Target, an Asp23/Gls24 family envelope stress response protein from bacteria (residues unprefixed): MQKEESRTDLGTISIHKNVIASVASLAACEIDGVKRIGGDFKTGLLEFVGKKAYFAIKVQIDKNEEVNVDIPLVIKYGYNIPEVANKVQENVRRALEKMTDVLIKDINISVQGIEKA

Starting antibody Fv (heavy chain H: and light chain L:, each numbered sequentially): VH: EVQLQESGPSLVKPSQTLSLTCSVTGDSITSDVWSWIRKFPGNKLEYMGYIDYSGGTYYHPSLKSRISITRDTSKNQYYLQLNSVTTEDTATYYCASYFDGVWGAGTTVTVSS VL: DIVLTQSPATLSVTPGDSVSLSCRASQSILNVLHWYQQKSHESPRLLIKYASQSASGIPSRFSGSGSGTDFTLSINSVETEDFGMYFCQQIFTESDTFGGGTKLEIK

This is the structural model for those sequences.
Amino acid sequence: MQKEESRTDLGTISIHKNVIASVASLAACEIDGVKRIGGDFKTGLLEFVGKKAYFAIKVQIDKNEEVNVDIPLVIKYGYNIPEVANKVQENVRRALEKMTDVLIKDINISVQGIEKA
Amino acid sequence: EVQLQESGPSLVKPSQTLSLTCSVTGDSITSDVWSWIRKFPGNKLEYMGYIDYSGGTYYHPSLKSRISITRDTSKNQYYLQLNSVTTEDTATYYCASYFDGVWGAGTTVTVSS
Amino acid sequence: DIVLTQSPATLSVTPGDSVSLSCRASQSILNVLHWYQQKSHESPRLLIKYASQSASGIPSRFSGSGSGTDFTLSINSVETEDFGMYFCQQIFTESDTFGGGTKLEIK
């Protein structure tokens, strides 16, 4: 698990990338049409055996302390991909902005597969 | 291991109905979404539609009034019916697995008087 | 309908050259784009799915990149068996569409 700390001039706010990824994973999975968080073979295998799905979510904090989140999705067949993607972005942004005091820059959705519901 | 094979007439007269069969081996027809695609002279591809696991269908809007896709799960086959054909329907017709991207060899259909 | 514009229409190369084929979408399709190869007298063959995932059994010289509206299929060191047509396909919307194709031919 990778950690990255974010800082301000008047104090240190320790922000774990795993916490951000965990919140994003939960918010993404709340959206109807998301079957699971998808990843590469290793991450997908860990999810299959009960490991935390958020390992597949990439979190990057840039020099302006703005957070970028890349969320790979496996989408259920029969759902409108544009609608699912927009709902995921909106819900994840809402969830992260309520739980952290950092600026969320981009929430990027990728499709790793479409599977039977 | 999945294999698809198209069959049907190579010549159809204008205003008639084009009927094609896709035979699927190596997988069950209920395990995937199954497509019909055609390639016109000049190499333009057109996605025509599909039939899914539950027998639900999608048809391209330009074809919706004339197209029907059905299946017979006991024969592991699915079918294309295109009504009221014109010479503009002359093409090579392919069946394909939607998710696996495996295509049949294609069958060329000429619409001519 | 989402229009996919492939360029160039024809690409003439010598075996051993490395090439890039372009596919542009009329609106964002995220990464929901597939690449196919069709050689003369053969059925189309899936090369790349979801912009960058290699399909099973595809040589490593084929790779895909891009997201949003701009997509690239790259072929490192073209081999004689690679000549033929290349198509992109989007499955982002229910109205699946194909690009017009790029013909890869021997110079």

All structures and effects on binding are computed predictions, not measurements.

## Variant 1

Swapping H:Val33 to Ser and L:Gln53 to Ser has a predicted consequence for complex formation: a large loss. In the parent sequence, H:Val33 in CDR-H1 rests against the target's loop residue Tyr77, and L:Gln53 in CDR-L2 hydrogen-bonds to Gln112, including its backbone. Serine offers less nonpolar surface than valine and less reach than glutamine, which may be why no reliable complex emerges.

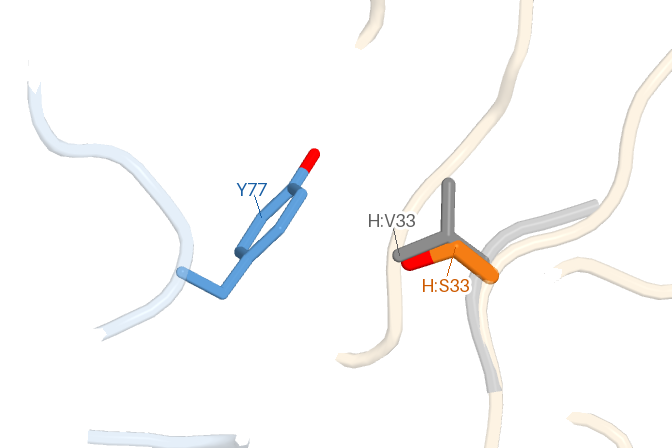
H:Val33 to Ser near Tyr77, overlaid on the parent pose, with the old side chain gray, the new one orange and target residues blue. The close-ups each come from a single predicted structure, whose polar contacts are dashed; the text goes by what most predictions agree on, which may be fewer bonds.

## Variant 2

Carrying H:Asp52 to Asn, H:Ser54 to Asp and L:Phe92 to Tyr, the binder is expected to attach more firmly. H:Asn52 in CDR-H2 lies against Tyr77 as the aspartate does, but without the charge, and position H:54 makes no lasting contact either way. L:Tyr92 in CDR-L3 keeps an aromatic ring on the helix residues Ile81 and Pro82. These unchanged contacts do not explain the gain. All three swaps enter the parent sequence.

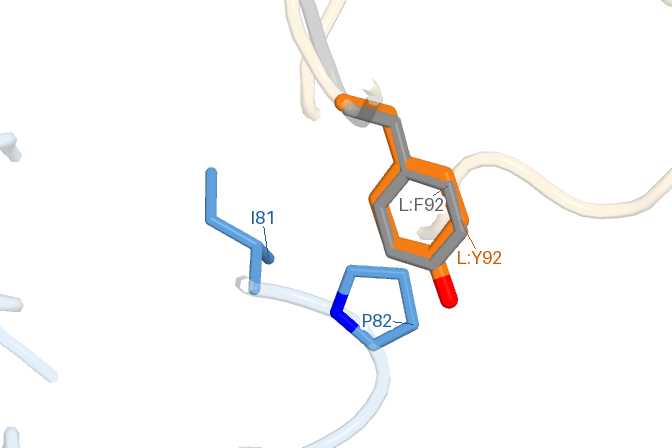
L:Phe92 to Tyr beside Ile81 and Pro82.

## Variant 3

Upon swapping L:Leu30 to Arg, L:Val32 to Asn and L:Tyr92 to Phe, the complex is predicted to form far less readily. In the parent's CDR-L1, L:Leu30 covers Ile109, while L:Val32 meets Ile81 and Val111. Charged or polar replacements probably suit this hydrophobic patch poorly, and the variant has no dependable placement. The third swap only restores the starting ring at Ile81 and Pro82.

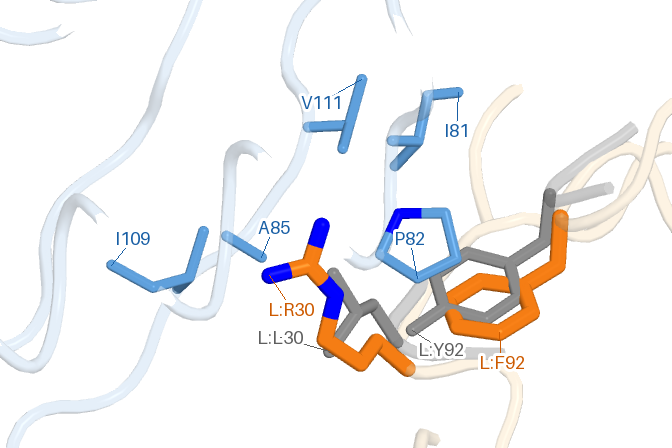
L:Tyr92 to Phe and L:Leu30 to Arg near Ile81, Pro82 and Ile109, overlaid on the parent pose.

## Variant 4

Here the swaps are H:Asp32 to Phe, L:Val32 to Asp and L:Tyr50 to Pro, and modelled binding worsens sharply. In the parent, H:Asp32 only grazes Lys116, but L:Tyr50 in CDR-L2 lies along Val111 through Ile114 and hydrogen-bonds to the Ile114 backbone. Proline can supply neither that broad surface nor the hydroxyl, and L:Asp32 would bring a charge to Ile81 and Val111. Either could explain why no bound arrangement is resolved.

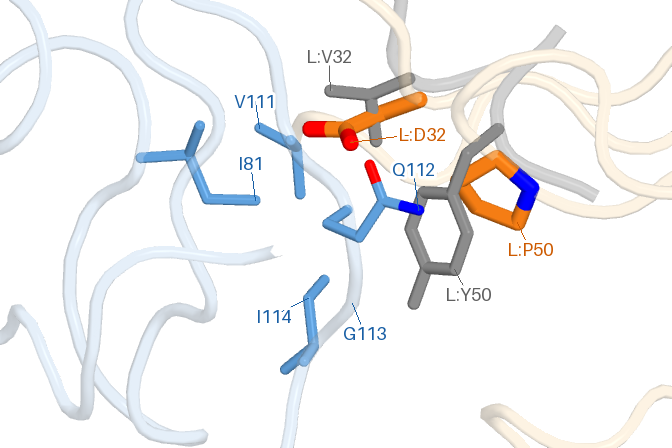
L:Tyr50 to Pro and L:Val32 to Asp near Ile81 and Val111 through Ile114, overlaid on the parent pose.

## Variant 5

The mutant with H:Tyr53 to Lys and L:Ile91 to Met is predicted to bind much less avidly than the parent sequence. The parent's H:Tyr53 leans on Tyr77, whereas L:Ile91 only brushes Ile81 and Ile114. Lysine removes a ring and adds positive charge near Lys116, a plausible reason for the uncertain docking, although the methionine may contribute.

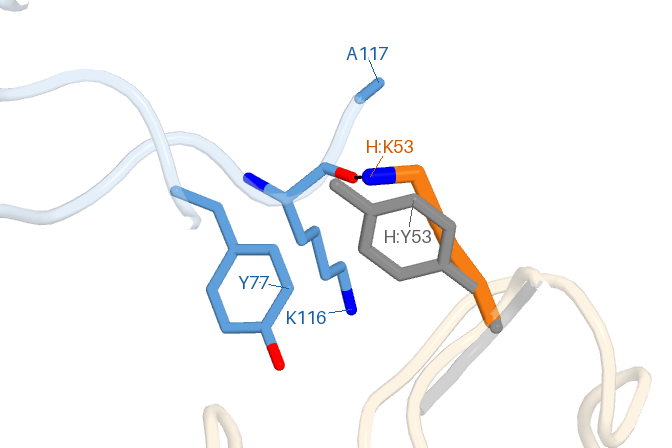
H:Tyr53 to Lys near Tyr77 and Lys116.

## Variant 6

Swapping H:Tyr53 to Phe and L:Asn31 to Arg leaves the computed hold on the target far looser. Phenylalanine retains the ring that meets Tyr77 in the parent. Arginine is the more drastic change, since the compact L:Asn31 fits against Ser110 and Val111 and hydrogen-bonds to the Val111 backbone. A long, charged side chain may not fit along this strand, and the model finds no convincing complex.

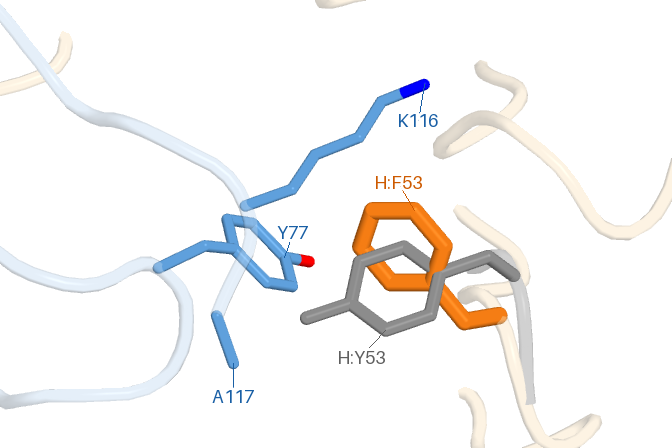
H:Tyr53 to Phe near Tyr77 and Lys116.

## Variant 7

For L:Leu30 to Arg with L:Tyr92 to Phe, the predicted effect on complex formation is a large loss. The binder shifts to a different pose. L:Arg30 leaves Ile109 and only skims Tyr79, while L:Phe92 gives up Ile81 and Pro82 for glancing contact with Tyr77 and Gly78. Because phenylalanine sits on the helix in the starting design, arginine is the likelier cause.

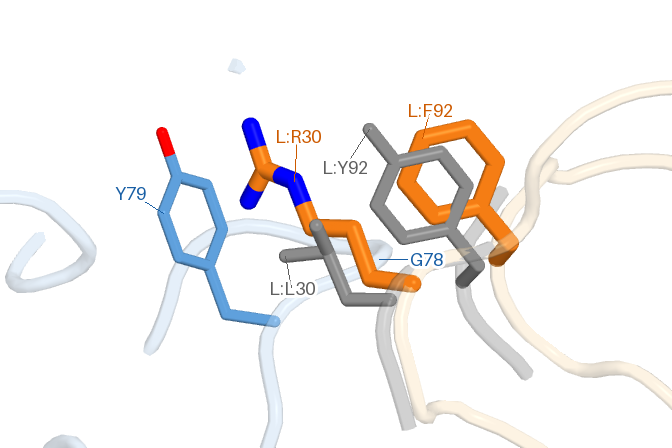
L:Leu30 to Arg and L:Tyr92 to Phe near Gly78 and Tyr79, with the parent overlaid on the variant's pose.

## Variant 8

With H:Tyr53 to Phe and L:Ser95 to Asn, the binder should attach more firmly, according to the prediction. H:Phe53 keeps the contact with Tyr77 and also reaches Lys116, whose aliphatic stem could suit a nonpolar ring. Neither residue at L:95 engages the target consistently. The gain belongs to the pair, but it suggests that L:Arg31 is the harmful swap in variant 6. Both swaps are carried forward.

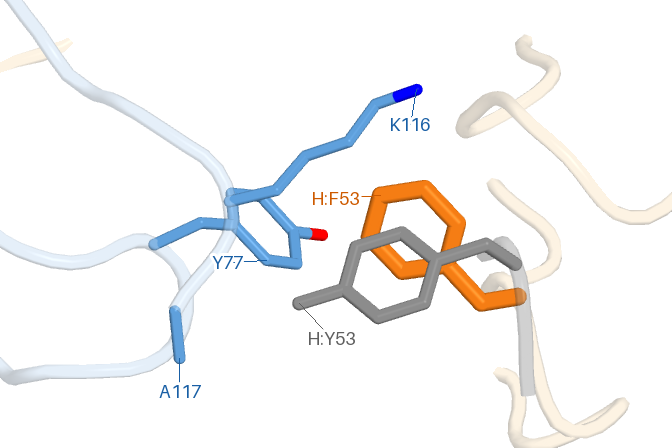
H:Tyr53 to Phe beside Tyr77 and Lys116.

## Variant 9

After swapping H:Tyr50 to Asp, H:Phe99 to Thr and L:Tyr50 to Val, the modelled complex forms much less readily. In the parent, H:Tyr50 has only marginal contact with Tyr77, but H:Phe99 in CDR-H3 spans Tyr77, Glu115 and Lys116. L:Tyr50 supplies the strand packing and the bond to Ile114. Replacing these rings with small side chains probably strips away too much surface, and no trustworthy pose remains.

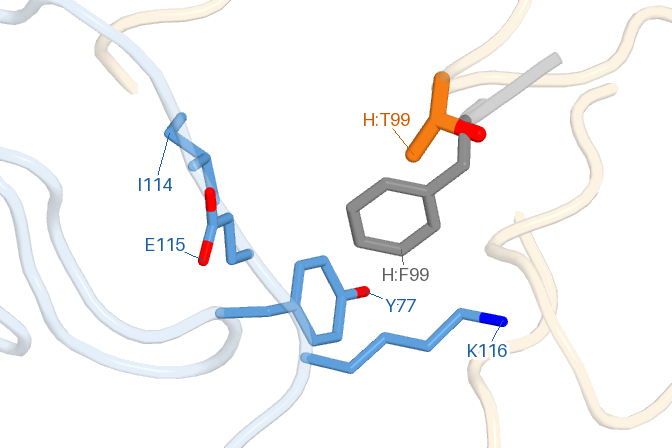
H:Phe99 to Thr near Tyr77, Glu115 and Lys116, overlaid on the parent pose.

## Variant 10

This variant combines H:Asn52 to Asp with L:Val32 to Asn, and predicted binding worsens greatly. In the current parent, H:Asn52 both touches and hydrogen-bonds to Tyr77. Aspartate is compatible with docking in the starting design, so the lack of a settled complex points more toward L:Asn32. As in variant 3, it would set a polar amide against Ile81 and Val111.

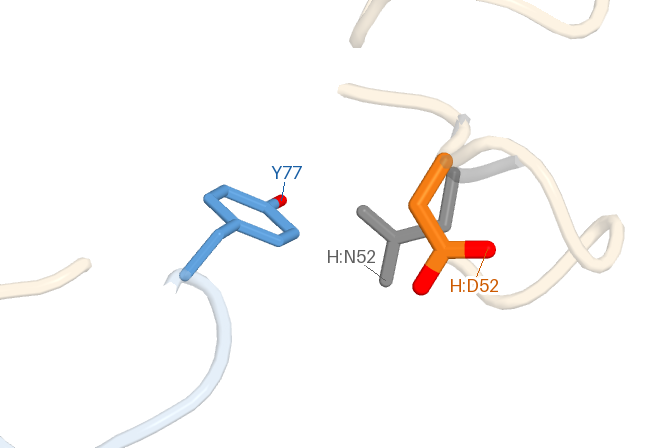
H:Asn52 to Asp near Tyr77, overlaid on the parent pose.

## Variant 11

The mutant bearing H:Val33 to Phe and L:Asn31 to Ile is expected to bind far less avidly than the parent sequence. Phenylalanine may crowd Tyr77 where valine fits, and isoleucine has no side-chain group to hydrogen-bond with the Val111 backbone. The variant cannot be placed with confidence, and the two effects cannot be separated.

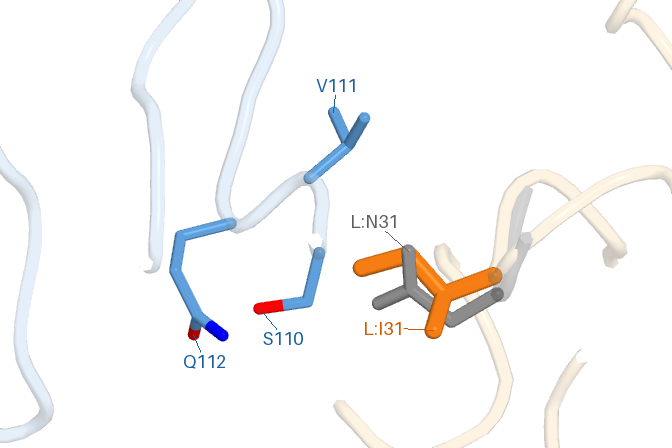
L:Asn31 to Ile near Ser110 and Val111, overlaid on the parent pose.

## Variant 12

Together, H:Phe99 to Pro, L:Gln53 to Met and L:Thr93 to Arg leave the predicted hold looser. H:Pro99 still meets Tyr77 but no longer reaches Glu115 or Lys116. L:Met53 touches Gln112 without glutamine's hydrogen bonds, and L:Arg93, like the threonine, only grazes Pro82. H:Asn52 and H:Tyr98 also lose their contacts with Tyr77, suggesting that proline disturbs the surrounding heavy-chain site.

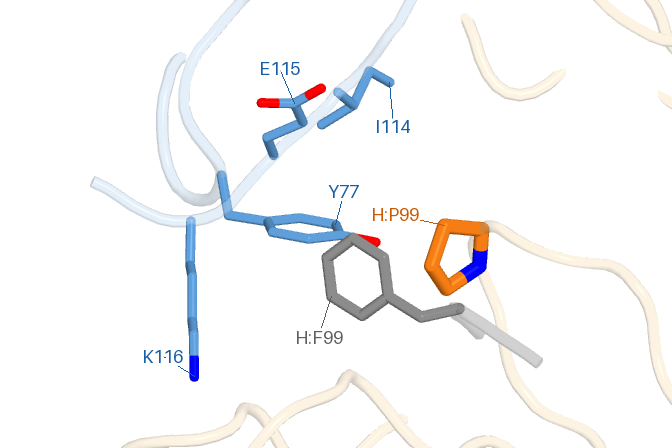
H:Phe99 to Pro near Tyr77, Glu115 and Lys116.

## Variant 13

For H:Ser31 to Glu and L:Asp96 to Pro, the computed effect on complex formation is a gain. The backbone hydrogen bond from H:Ser31 to Lys116 disappears, and H:Glu31 makes only faint contact with that lysine. Position L:96 has no persistent contact before or after. Longer-range charge attraction or a stiffer CDR-L3 might help, but the contacts do not account for the improvement. Both swaps join the parent sequence.

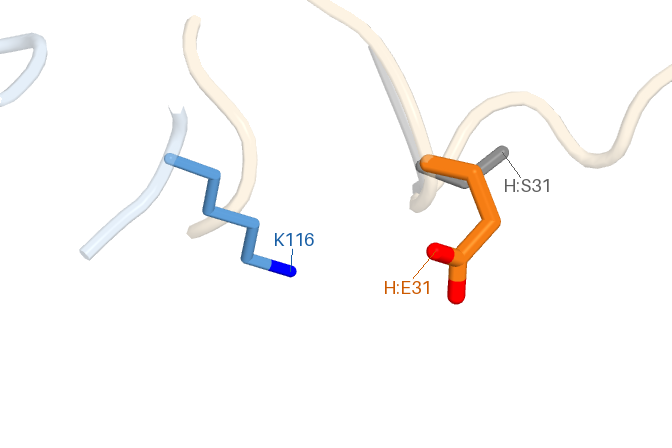
H:Ser31 to Glu beside Lys116.

## Variant 14

Carrying H:Thr30 to Ile, L:Asn31 to Glu and L:Val32 to Pro, the binder is predicted to attach much less firmly. Position H:30 remains without steady contact. L:Glu31 retains Ser110 and the bond to the Val111 backbone but stops packing against Val111, as does L:Tyr50. L:Pro32 keeps Val111 and loses Ile81. A new contact between L:Ile91 and Ile114 apparently cannot offset the poorer hydrophobic fit.

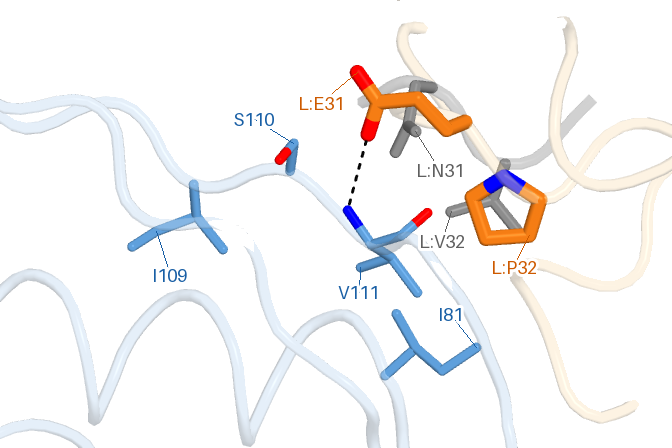
L:Asn31 to Glu and L:Val32 to Pro near Ile81, Ser110 and Val111.

## Variant 15

Upon swapping H:Glu31 to Ala and L:Leu30 to Arg, the complex is expected to form far less readily, with no well-defined pose. Alanine removes a side chain that scarcely meets Lys116, whereas arginine displaces the leucine on Ile109. As in variants 3 and 7, a charge at this hydrophobic contact is the probable liability, though it is never tested alone.

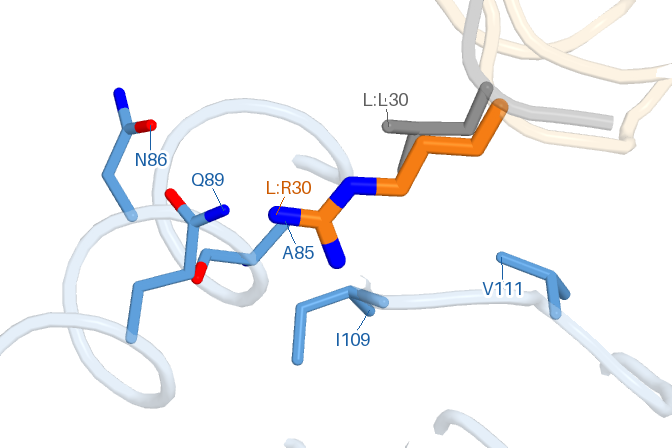
L:Leu30 to Arg near Ile109 and Val111, overlaid on the parent pose.

## Resulting design

The best design overall is variant 13, which includes the swaps from variants 2 and 8. It has a confidently modelled interface and is predicted to bind far better than the start.

Its sequence is: VH: EVQLQESGPSLVKPSQTLSLTCSVTGDSITEDVWSWIRKFPGNKLEYMGYINFDGGTYYHPSLKSRISITRDTSKNQYYLQLNSVTTEDTATYYCASYFDGVWGAGTTVTVSS VL: DIVLTQSPATLSVTPGDSVSLSCRASQSILNVLHWYQQKSHESPRLLIKYASQSASGIPSRFSGSGSGTDFTLSINSVETEDFGMYFCQQIYTENPTFGGGTKLEIK

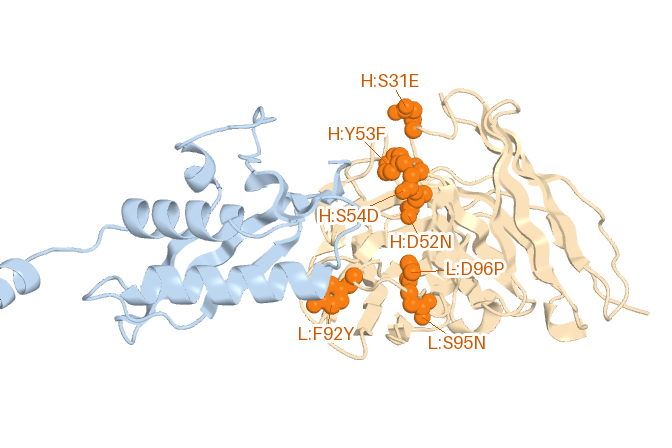
The final complex, with the target pale blue, the binder pale orange and side chains that differ from the start as orange spheres.

## What the predictions favor

On the light chain, the predictions favor nonpolar side chains against the target's helix and strand: L:Leu30 on Ile109, L:Val32 on Ile81 and Val111, and an aromatic L:Tyr92 on Ile81 and Pro82. They also favor side chains that hydrogen-bond to the target backbone while fitting closely: L:Asn31 at Val111, L:Gln53 at Gln112 and the broad L:Tyr50 at Ile114.

On the heavy chain, they favor surrounding Tyr77 with a compact H:Val33, a neutral, hydrogen-bonding H:Asn52 and the rings of H:Phe53, H:Tyr98 and H:Phe99. The gains come from conservative swaps at contact positions together with changes at the periphery, so no single swap earns the credit.

The predictions argue against arginine at L:30, polar residues or proline at L:32, replacing L:Asn31, L:Gln53 or H:Val33, and removing the rings at L:50, H:53 or H:99. Each of these cautions is inferred from swaps made in combination.